# Mutational analysis of a nanobody against a Cro/Cl family transcriptional regulator

The target is a Cro/Cl family transcriptional regulator from Gammaproteobacteria.

Target sequence: MSPIEVAVKAVGSQAALARELGVSAPFVSQMVSGVKNVPPGLCRAIEALTGGEVTAEQLRPDVFERVATESAA

Starting nanobody, numbered sequentially rather than by an antibody scheme: QVQLQESGGGLVQAGGSLRLSCAASGSLSNIINMGWYRQAPGKEREFVAAIFRDGDTDYADSVKGRFTISRDNAKNTVYLQMNSLKPEDTAVYYCAVLKYYSSIKRYWGQGTQVTVSS

The two are predicted to dock like this:
Amino acid sequence: MSPIEVAVKAVGSQAALARELGVSAPFVSQMVSGVKNVPPGLCRAIEALTGGEVTAEQLRPDVFERVATESAA
Amino acid sequence: QVQLQESGGGLVQAGGSLRLSCAASGSLSNIINMGWYRQAPGKEREFVAAIFRDGDTDYADSVKGRFTISRDNAKNTVYLQMNSLKPEDTAVYYCAVLKYYSSIKRYWGQGTQVTVSS
């Protein structure tokens, strides 16, 4: 399941995610199908909506730097 | 806090055009998108259009090809060019800003009336 599909399930539906993000339902459908990339500005909002289940790095790894630092100090 | 002021509404004949403006002020960091919603009497508020910081746009199917959203970054102003207007476009049009800082926050303008007569 793609990160955006996980986010849809976490919020409940494509329509619910569209309302939370201030976009049309087709906009979400296009992100789910892969026709449209997730806009960078939405990635942190989506992460917050999922309680961190989906991260901005997972949604757009080309935009967000991976956090590889362990807290093993 | 974000303050939004719409303008440009009015009465127009079917087939005509209007241009709505929304000037944003206040705390404008961390904006995800700016956009327009509309509400006809007795109906729920519905999404019309949005524009993102990178310039990508999104439109409701009912307005695609007729409405164009744009933004002037220097003025923090968003515009809605409405062409080929129909009576079913009659509604109060609301500007909206979506922000994220620790949670998603949405801000609304007071609305501007658009009336399309046949």

All structures and binding outcomes described here are computational predictions, not measurements.

## 1. Variant I32A/I104Y

The starting nanobody is the first template, meaning the best design so far. Its Ile32 (CDR1) rests against target Gly41 and Leu42, and its Ile104 (CDR3) against target Ala45 and Leu49. The predicted change in binding for I32A with I104Y is a decrease. The variant has no reliably modelled position on the target. Alanine may be too small or tyrosine too bulky for this helical surface, but their effects cannot be separated.

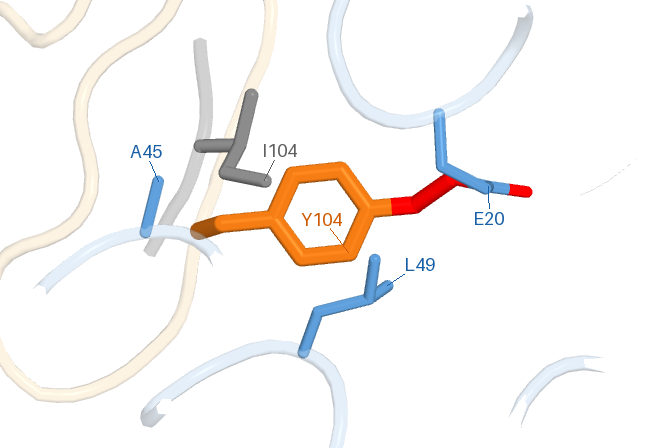
I104Y near target Glu20, Ala45 and Leu49, with the old side chain in gray, the new one in orange and target residues in blue. The close-ups each come from a single predicted structure, whose polar contacts are dashed; the text goes by what most predictions agree on, which may be fewer bonds.

## 2. Variant F52W/L98T

Binder Phe52 (CDR2) lies on a nonpolar patch formed by target Val23, Phe27, Pro39 and Leu42, while binder Leu98 (CDR3) contacts target Leu21. If the binder acquires F52W and L98T, the complex is expected to be far less stable. Its geometry is uncertain. Tryptophan could overfill the patch, and the shorter, polar threonine could leave target Leu21 poorly covered.

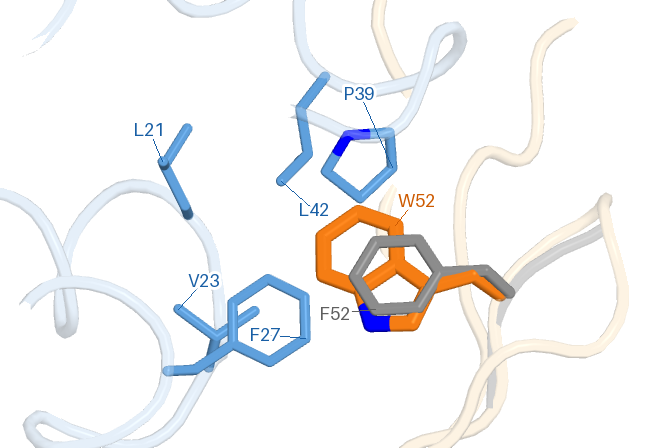
F52W laid onto the template's pose, with target Leu21, Val23, Phe27, Pro39 and Leu42.

## 3. Variant N33D

Binder Asn33 (CDR1) forms a hydrogen bond to the backbone of target Leu21. Carrying N33D, the modelled complex appears far less stable than the template. No dependable binding mode emerges. Aspartate is close to asparagine in shape, so the likely cause is chemical: it replaces an amide that can donate a hydrogen bond with a charged group that is costly to bury.

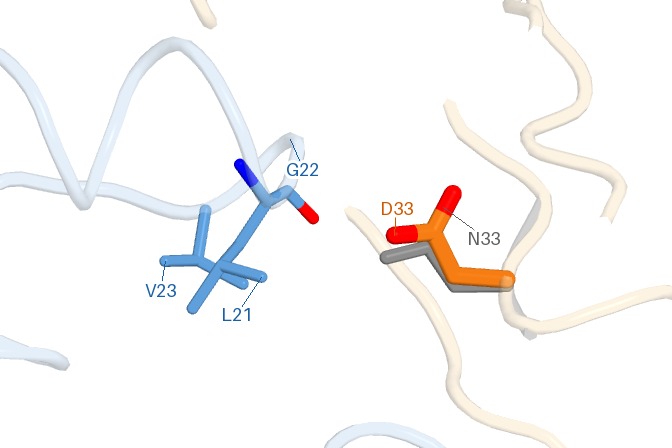
N33D superimposed on the template's pose, beside target Leu21, Gly22 and Val23.

## 4. Variant L98D/Y100W

In the binder's CDR3, Leu98 meets target Leu21, and Tyr100 lies along target Arg44, Ala45 and Ala48. The L98D and Y100W mutations together are predicted to reduce affinity sharply. New contacts cannot be assigned with confidence. A charge beside the target's leucine, a larger ring against its helix, or both may be responsible.

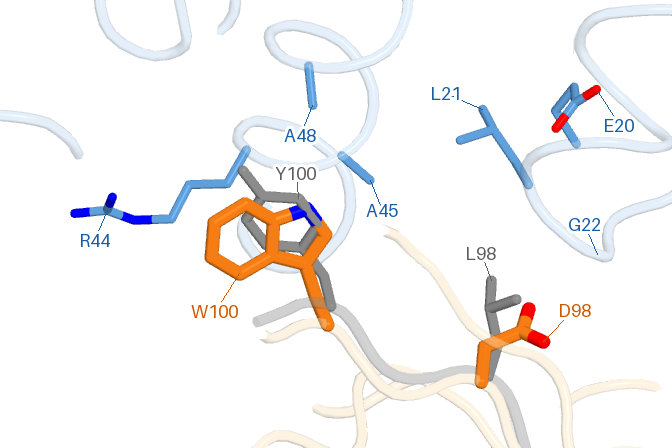
Y100W and L98D laid onto the template's pose, with target Glu20, Leu21, Gly22, Arg44, Ala45 and Ala48.

## 5. Variant D58G/Y59V

Binder Asp58 (CDR2) hydrogen-bonds to both the backbone and side chain of target Ser24, and fits against that serine and target Phe27. The adjacent binder Tyr59 only grazes Ser24. For D58G with Y59V, the computed change in binding is a large decrease. The variant's placement is unresolved. Loss of the aspartate's hydrogen bonds is a plausible cause, although Y59V may contribute.

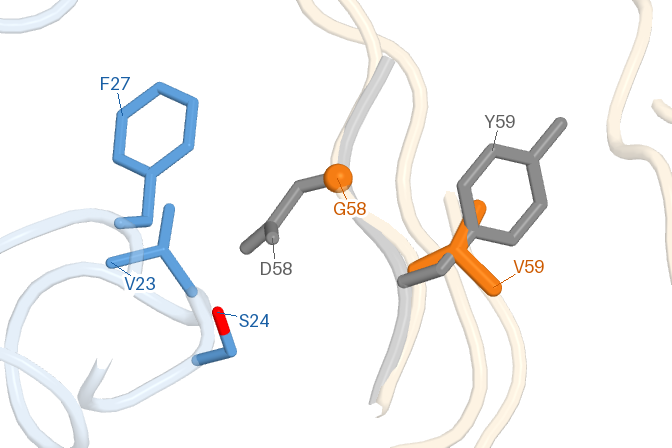
D58G and Y59V overlaid on the template's pose, near target Val23, Ser24 and Phe27.

## 6. Variant D54E/D58I

Binder Asp54 (CDR2) makes marginal contact with target Pro40, whereas binder Asp58 bonds to target Ser24. Assuming the binder takes on D54E and D58I, the complex is predicted to be much less stable. Again there is no trustworthy pose. Isoleucine, like glycine, offers no side-chain hydrogen bond, suggesting that bulk cannot replace the aspartate's polar contacts, though neither variant changes position 58 alone.

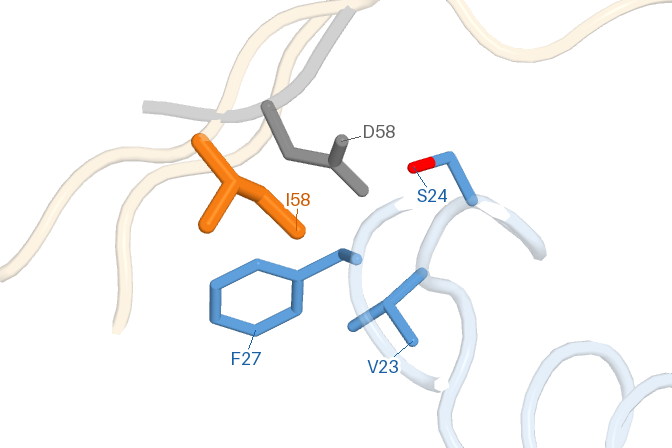
D58I with target Val23, Ser24 and Phe27.

## 7. Variant I104A

Binder Ile104 covers Ala45 and Leu49, one helical turn apart on the target. With I104A, the modelled complex appears less stable than the template. The resulting contacts are uncertain, but alanine probably cannot span both residues. Together with variant 1, this is consistent with a preference for a medium-sized aliphatic side chain.

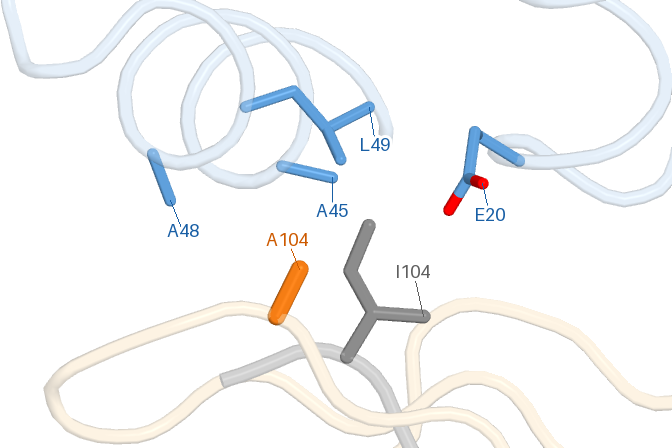
I104A with target Glu20, Ala45, Ala48 and Leu49.

## 8. Variant Y100L

Binder Tyr100 extends over target Arg44, Ala45 and Ala48. The Y100L mutation is predicted to enhance affinity greatly, and this variant becomes the template.

Leu100 keeps the contacts with target Arg44 and Ala45 but gives up Ala48. Elsewhere, binder Ile32 trades target Leu42 for Ala45, binder Asn33 gains a hydrogen bond to the backbone of target Gly22, and binder Phe52 loses its packing against target Pro39. The smaller side chain may let the nanobody settle more favorably against the helix and the nearby loop.

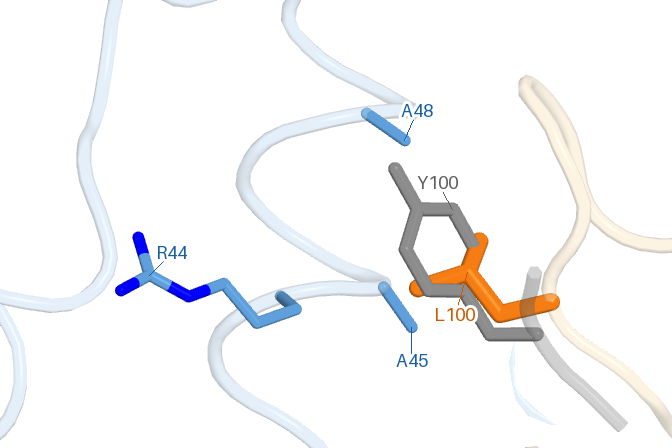
Y100L with target Arg44, Ala45 and Ala48.

## 9. Variant N33L

In the Y100L template, binder Asn33 bonds to the backbone of target Leu21 and Gly22. The predicted effect of N33L on binding is a large decrease. Leu33 merely brushes target Leu21, Gly22, Val23 and Leu42. Binder Phe52 regains target Pro39, while binder Ile32 loses target Ala45. Neither leucine nor aspartate supplies a side-chain hydrogen-bond donor, which points to the amide as the important feature.

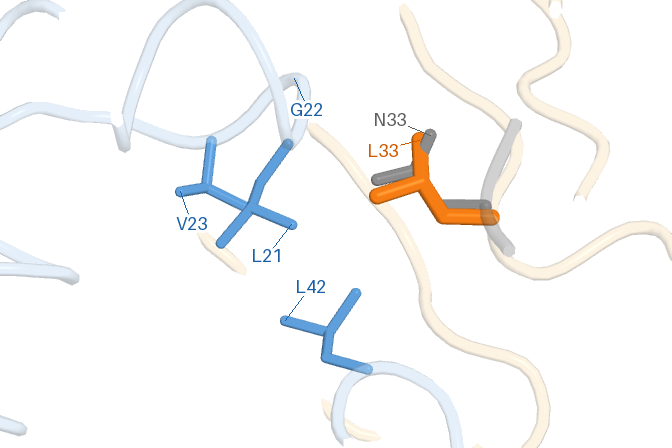
N33L with target Leu21, Gly22, Val23 and Leu42.

## 10. Variant N33L/I104L

Binder Asn33 holds the target backbone at Leu21 and Gly22, and binder Ile104 contacts target Ala45 and Leu49. Should the binder acquire N33L and I104L, the complex is expected to be less stable.

Leu33 again makes only glancing contacts, while Leu104 keeps both of isoleucine's partners. Binder Phe52 regains target Pro39, but binder Asp56 loses its salt bridge to target Lys36, and binder Leu100 loses target Ala45. The missing amide probably explains the decline. It is milder than with N33L alone, so Leu104 may partly compensate, though the contacts do not show how.

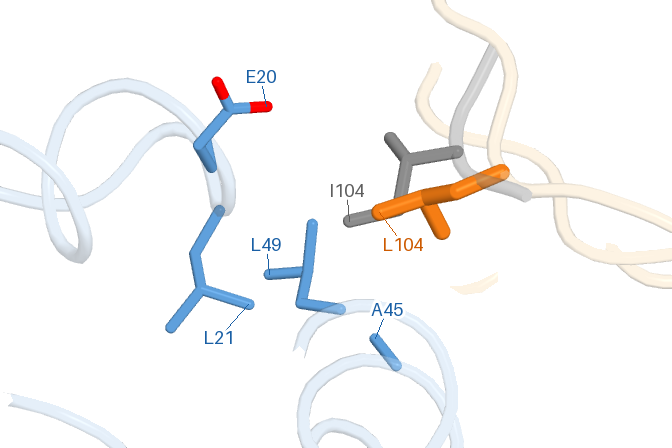
I104L with target Glu20, Leu21, Ala45 and Leu49.

## 11. Variant S102R/I104L

Binder Ser102 (CDR3) just reaches target Ala48, near where binder Ile104 meets target Ala45 and Leu49. Carrying S102R and I104L, the modelled complex appears about as stable as the template, which is retained. Arg102 finds no lasting partner, and Leu104 preserves the packing on the helix. The contacts of binder Asp56 with target Lys36 and of binder Leu100 with target Ala45 disappear, suggesting that neither is essential.

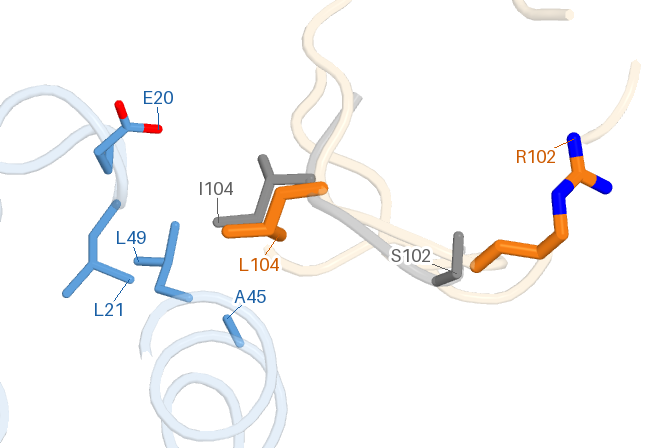
I104L and S102R with target Glu20, Leu21, Ala45 and Leu49.

## 12. Variant R53S

Binder Arg53 (CDR2) has no persistent contact with the target. The R53S mutation is predicted to be roughly neutral for affinity and is not carried forward. Serine does not engage the target either, which probably explains why the loss of length and charge matters little.

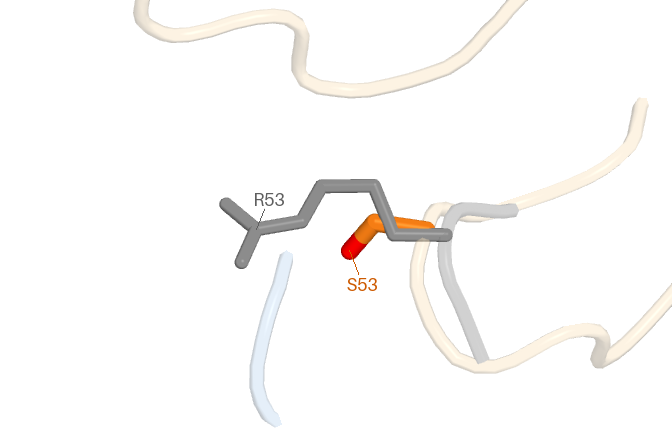
R53S, with no target residue close enough to be drawn.

## 13. Variant R106T

Binder Arg106 (CDR3) hydrogen-bonds to the backbone of target Arg19 and Glu20, and also lies against Glu20 and forms a salt bridge with it. The computed change in binding for R106T is a large decrease.

Thr106 makes no steady contact, presumably because it is too short, and it has no charge to pair with glutamate. Binder Asn33 also loses its bond to target Gly22, and binder Asp56 its salt bridge to target Lys36. The arginine may therefore help to position the wider interface.

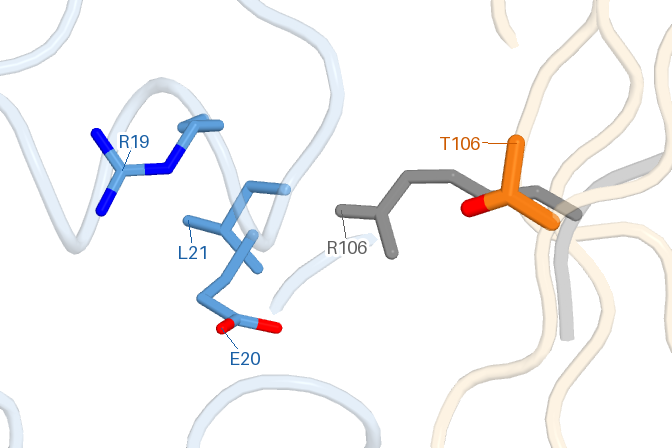
R106T with target Arg19, Glu20 and Leu21.

## 14. Variant F52L/I104L

In the template, binder Phe52 contacts target Val23, Phe27 and Leu42, and binder Ile104 contacts target Ala45 and Leu49. Assuming the binder acquires F52L and I104L, the complex is predicted to be more stable. Both mutations join Y100L in the new template.

Leu52 now rests on target Pro39 and Leu42, Leu104 retains target Ala45 and Leu49, and binder Leu100 loses Ala45. Leucine may fit the surface around Pro39 better than a rigid ring does. The neutral result of variant 11, which includes I104L, hints that F52L matters, but F52L is not tested alone and the gain belongs to the pair.

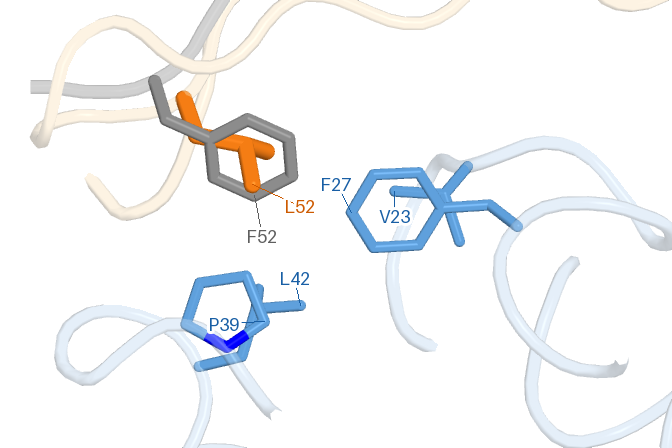
F52L with target Val23, Phe27, Pro39 and Leu42.

## 15. Variant S102R

In the updated template, binder Ser102 makes no sustained contact with the target. With S102R alone, the modelled complex appears about as stable as the template, and the mutation is not kept. Arg102 also remains unengaged, as expected for a position at the edge of the interface.

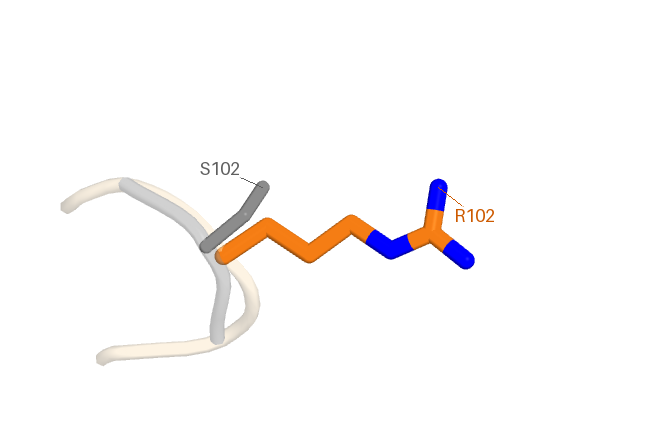
S102R, with no target residue near enough to be shown.

## 16. Variant D54L

Binder Asp54 lightly touches target Pro39 and Pro40. The D54L mutation is predicted to leave affinity essentially unchanged, so the template stands. Leu54 only skims target Pro40 and Gly41, and probably buries too little surface to benefit from being nonpolar.

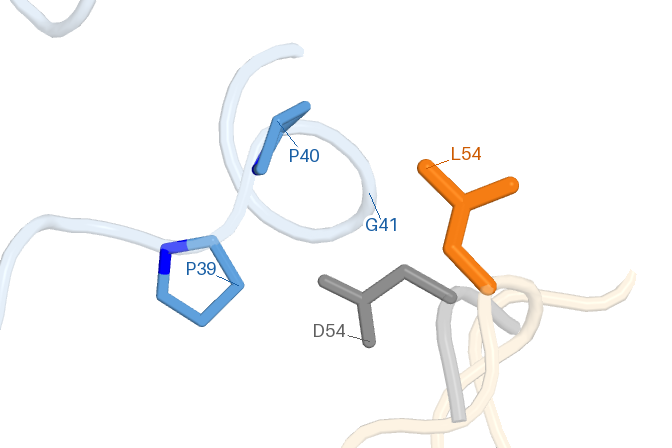
D54L with target Pro39, Pro40 and Gly41.

## Final design and target preferences

The best design carries F52L, Y100L and I104L. Its interface is confidently modelled, and its predicted binding is far better than that of the starting nanobody.

Final sequence: QVQLQESGGGLVQAGGSLRLSCAASGSLSNIINMGWYRQAPGKEREFVAAILRDGDTDYADSVKGRFTISRDNAKNTVYLQMNSLKPEDTAVYYCAVLKLYSSLKRYWGQGTQVTVSS

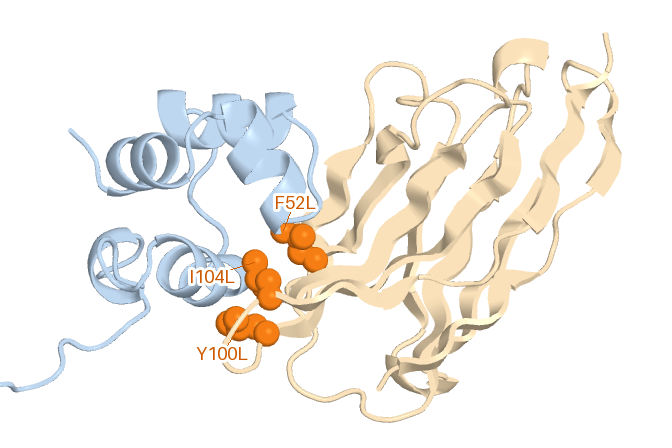
The whole final complex, with the target in pale blue, the binder in pale orange and side chains that differ from the start as orange spheres.

The predictions favor specific polar partners along the target segment from Arg19 to Ser24. These are an amide at binder position 33 for the backbone of target Leu21, an arginine at 106 for the backbone of target Arg19 and Glu20, and probably an aspartate at 58 for target Ser24. Nonpolar contacts accompany them: binder Leu98 covers target Leu21, and the untested framework residue Phe47 covers target Gly22 to Ser24.

From target Pro39 to Leu49, the predictions favor medium-sized aliphatic side chains. The clearest case is binder Leu100 against target Arg44. It is joined by binder Leu52 against target Pro39 and Leu42, binder Ile32 against target Ala45, and leucine or isoleucine at binder position 104 against target Ala45 and Leu49.

Within the binder, the predictions argue against replacing Asn33 or Arg106 and against trimming position 104 to alanine. On the weaker evidence of paired mutations, they also disfavor removing Asp58, shrinking Ile32, placing polar residues at 98, and introducing tryptophan at 52 or 100 or tyrosine at 104. The mutations tried at binder positions 53, 54 and 102 make little predicted difference.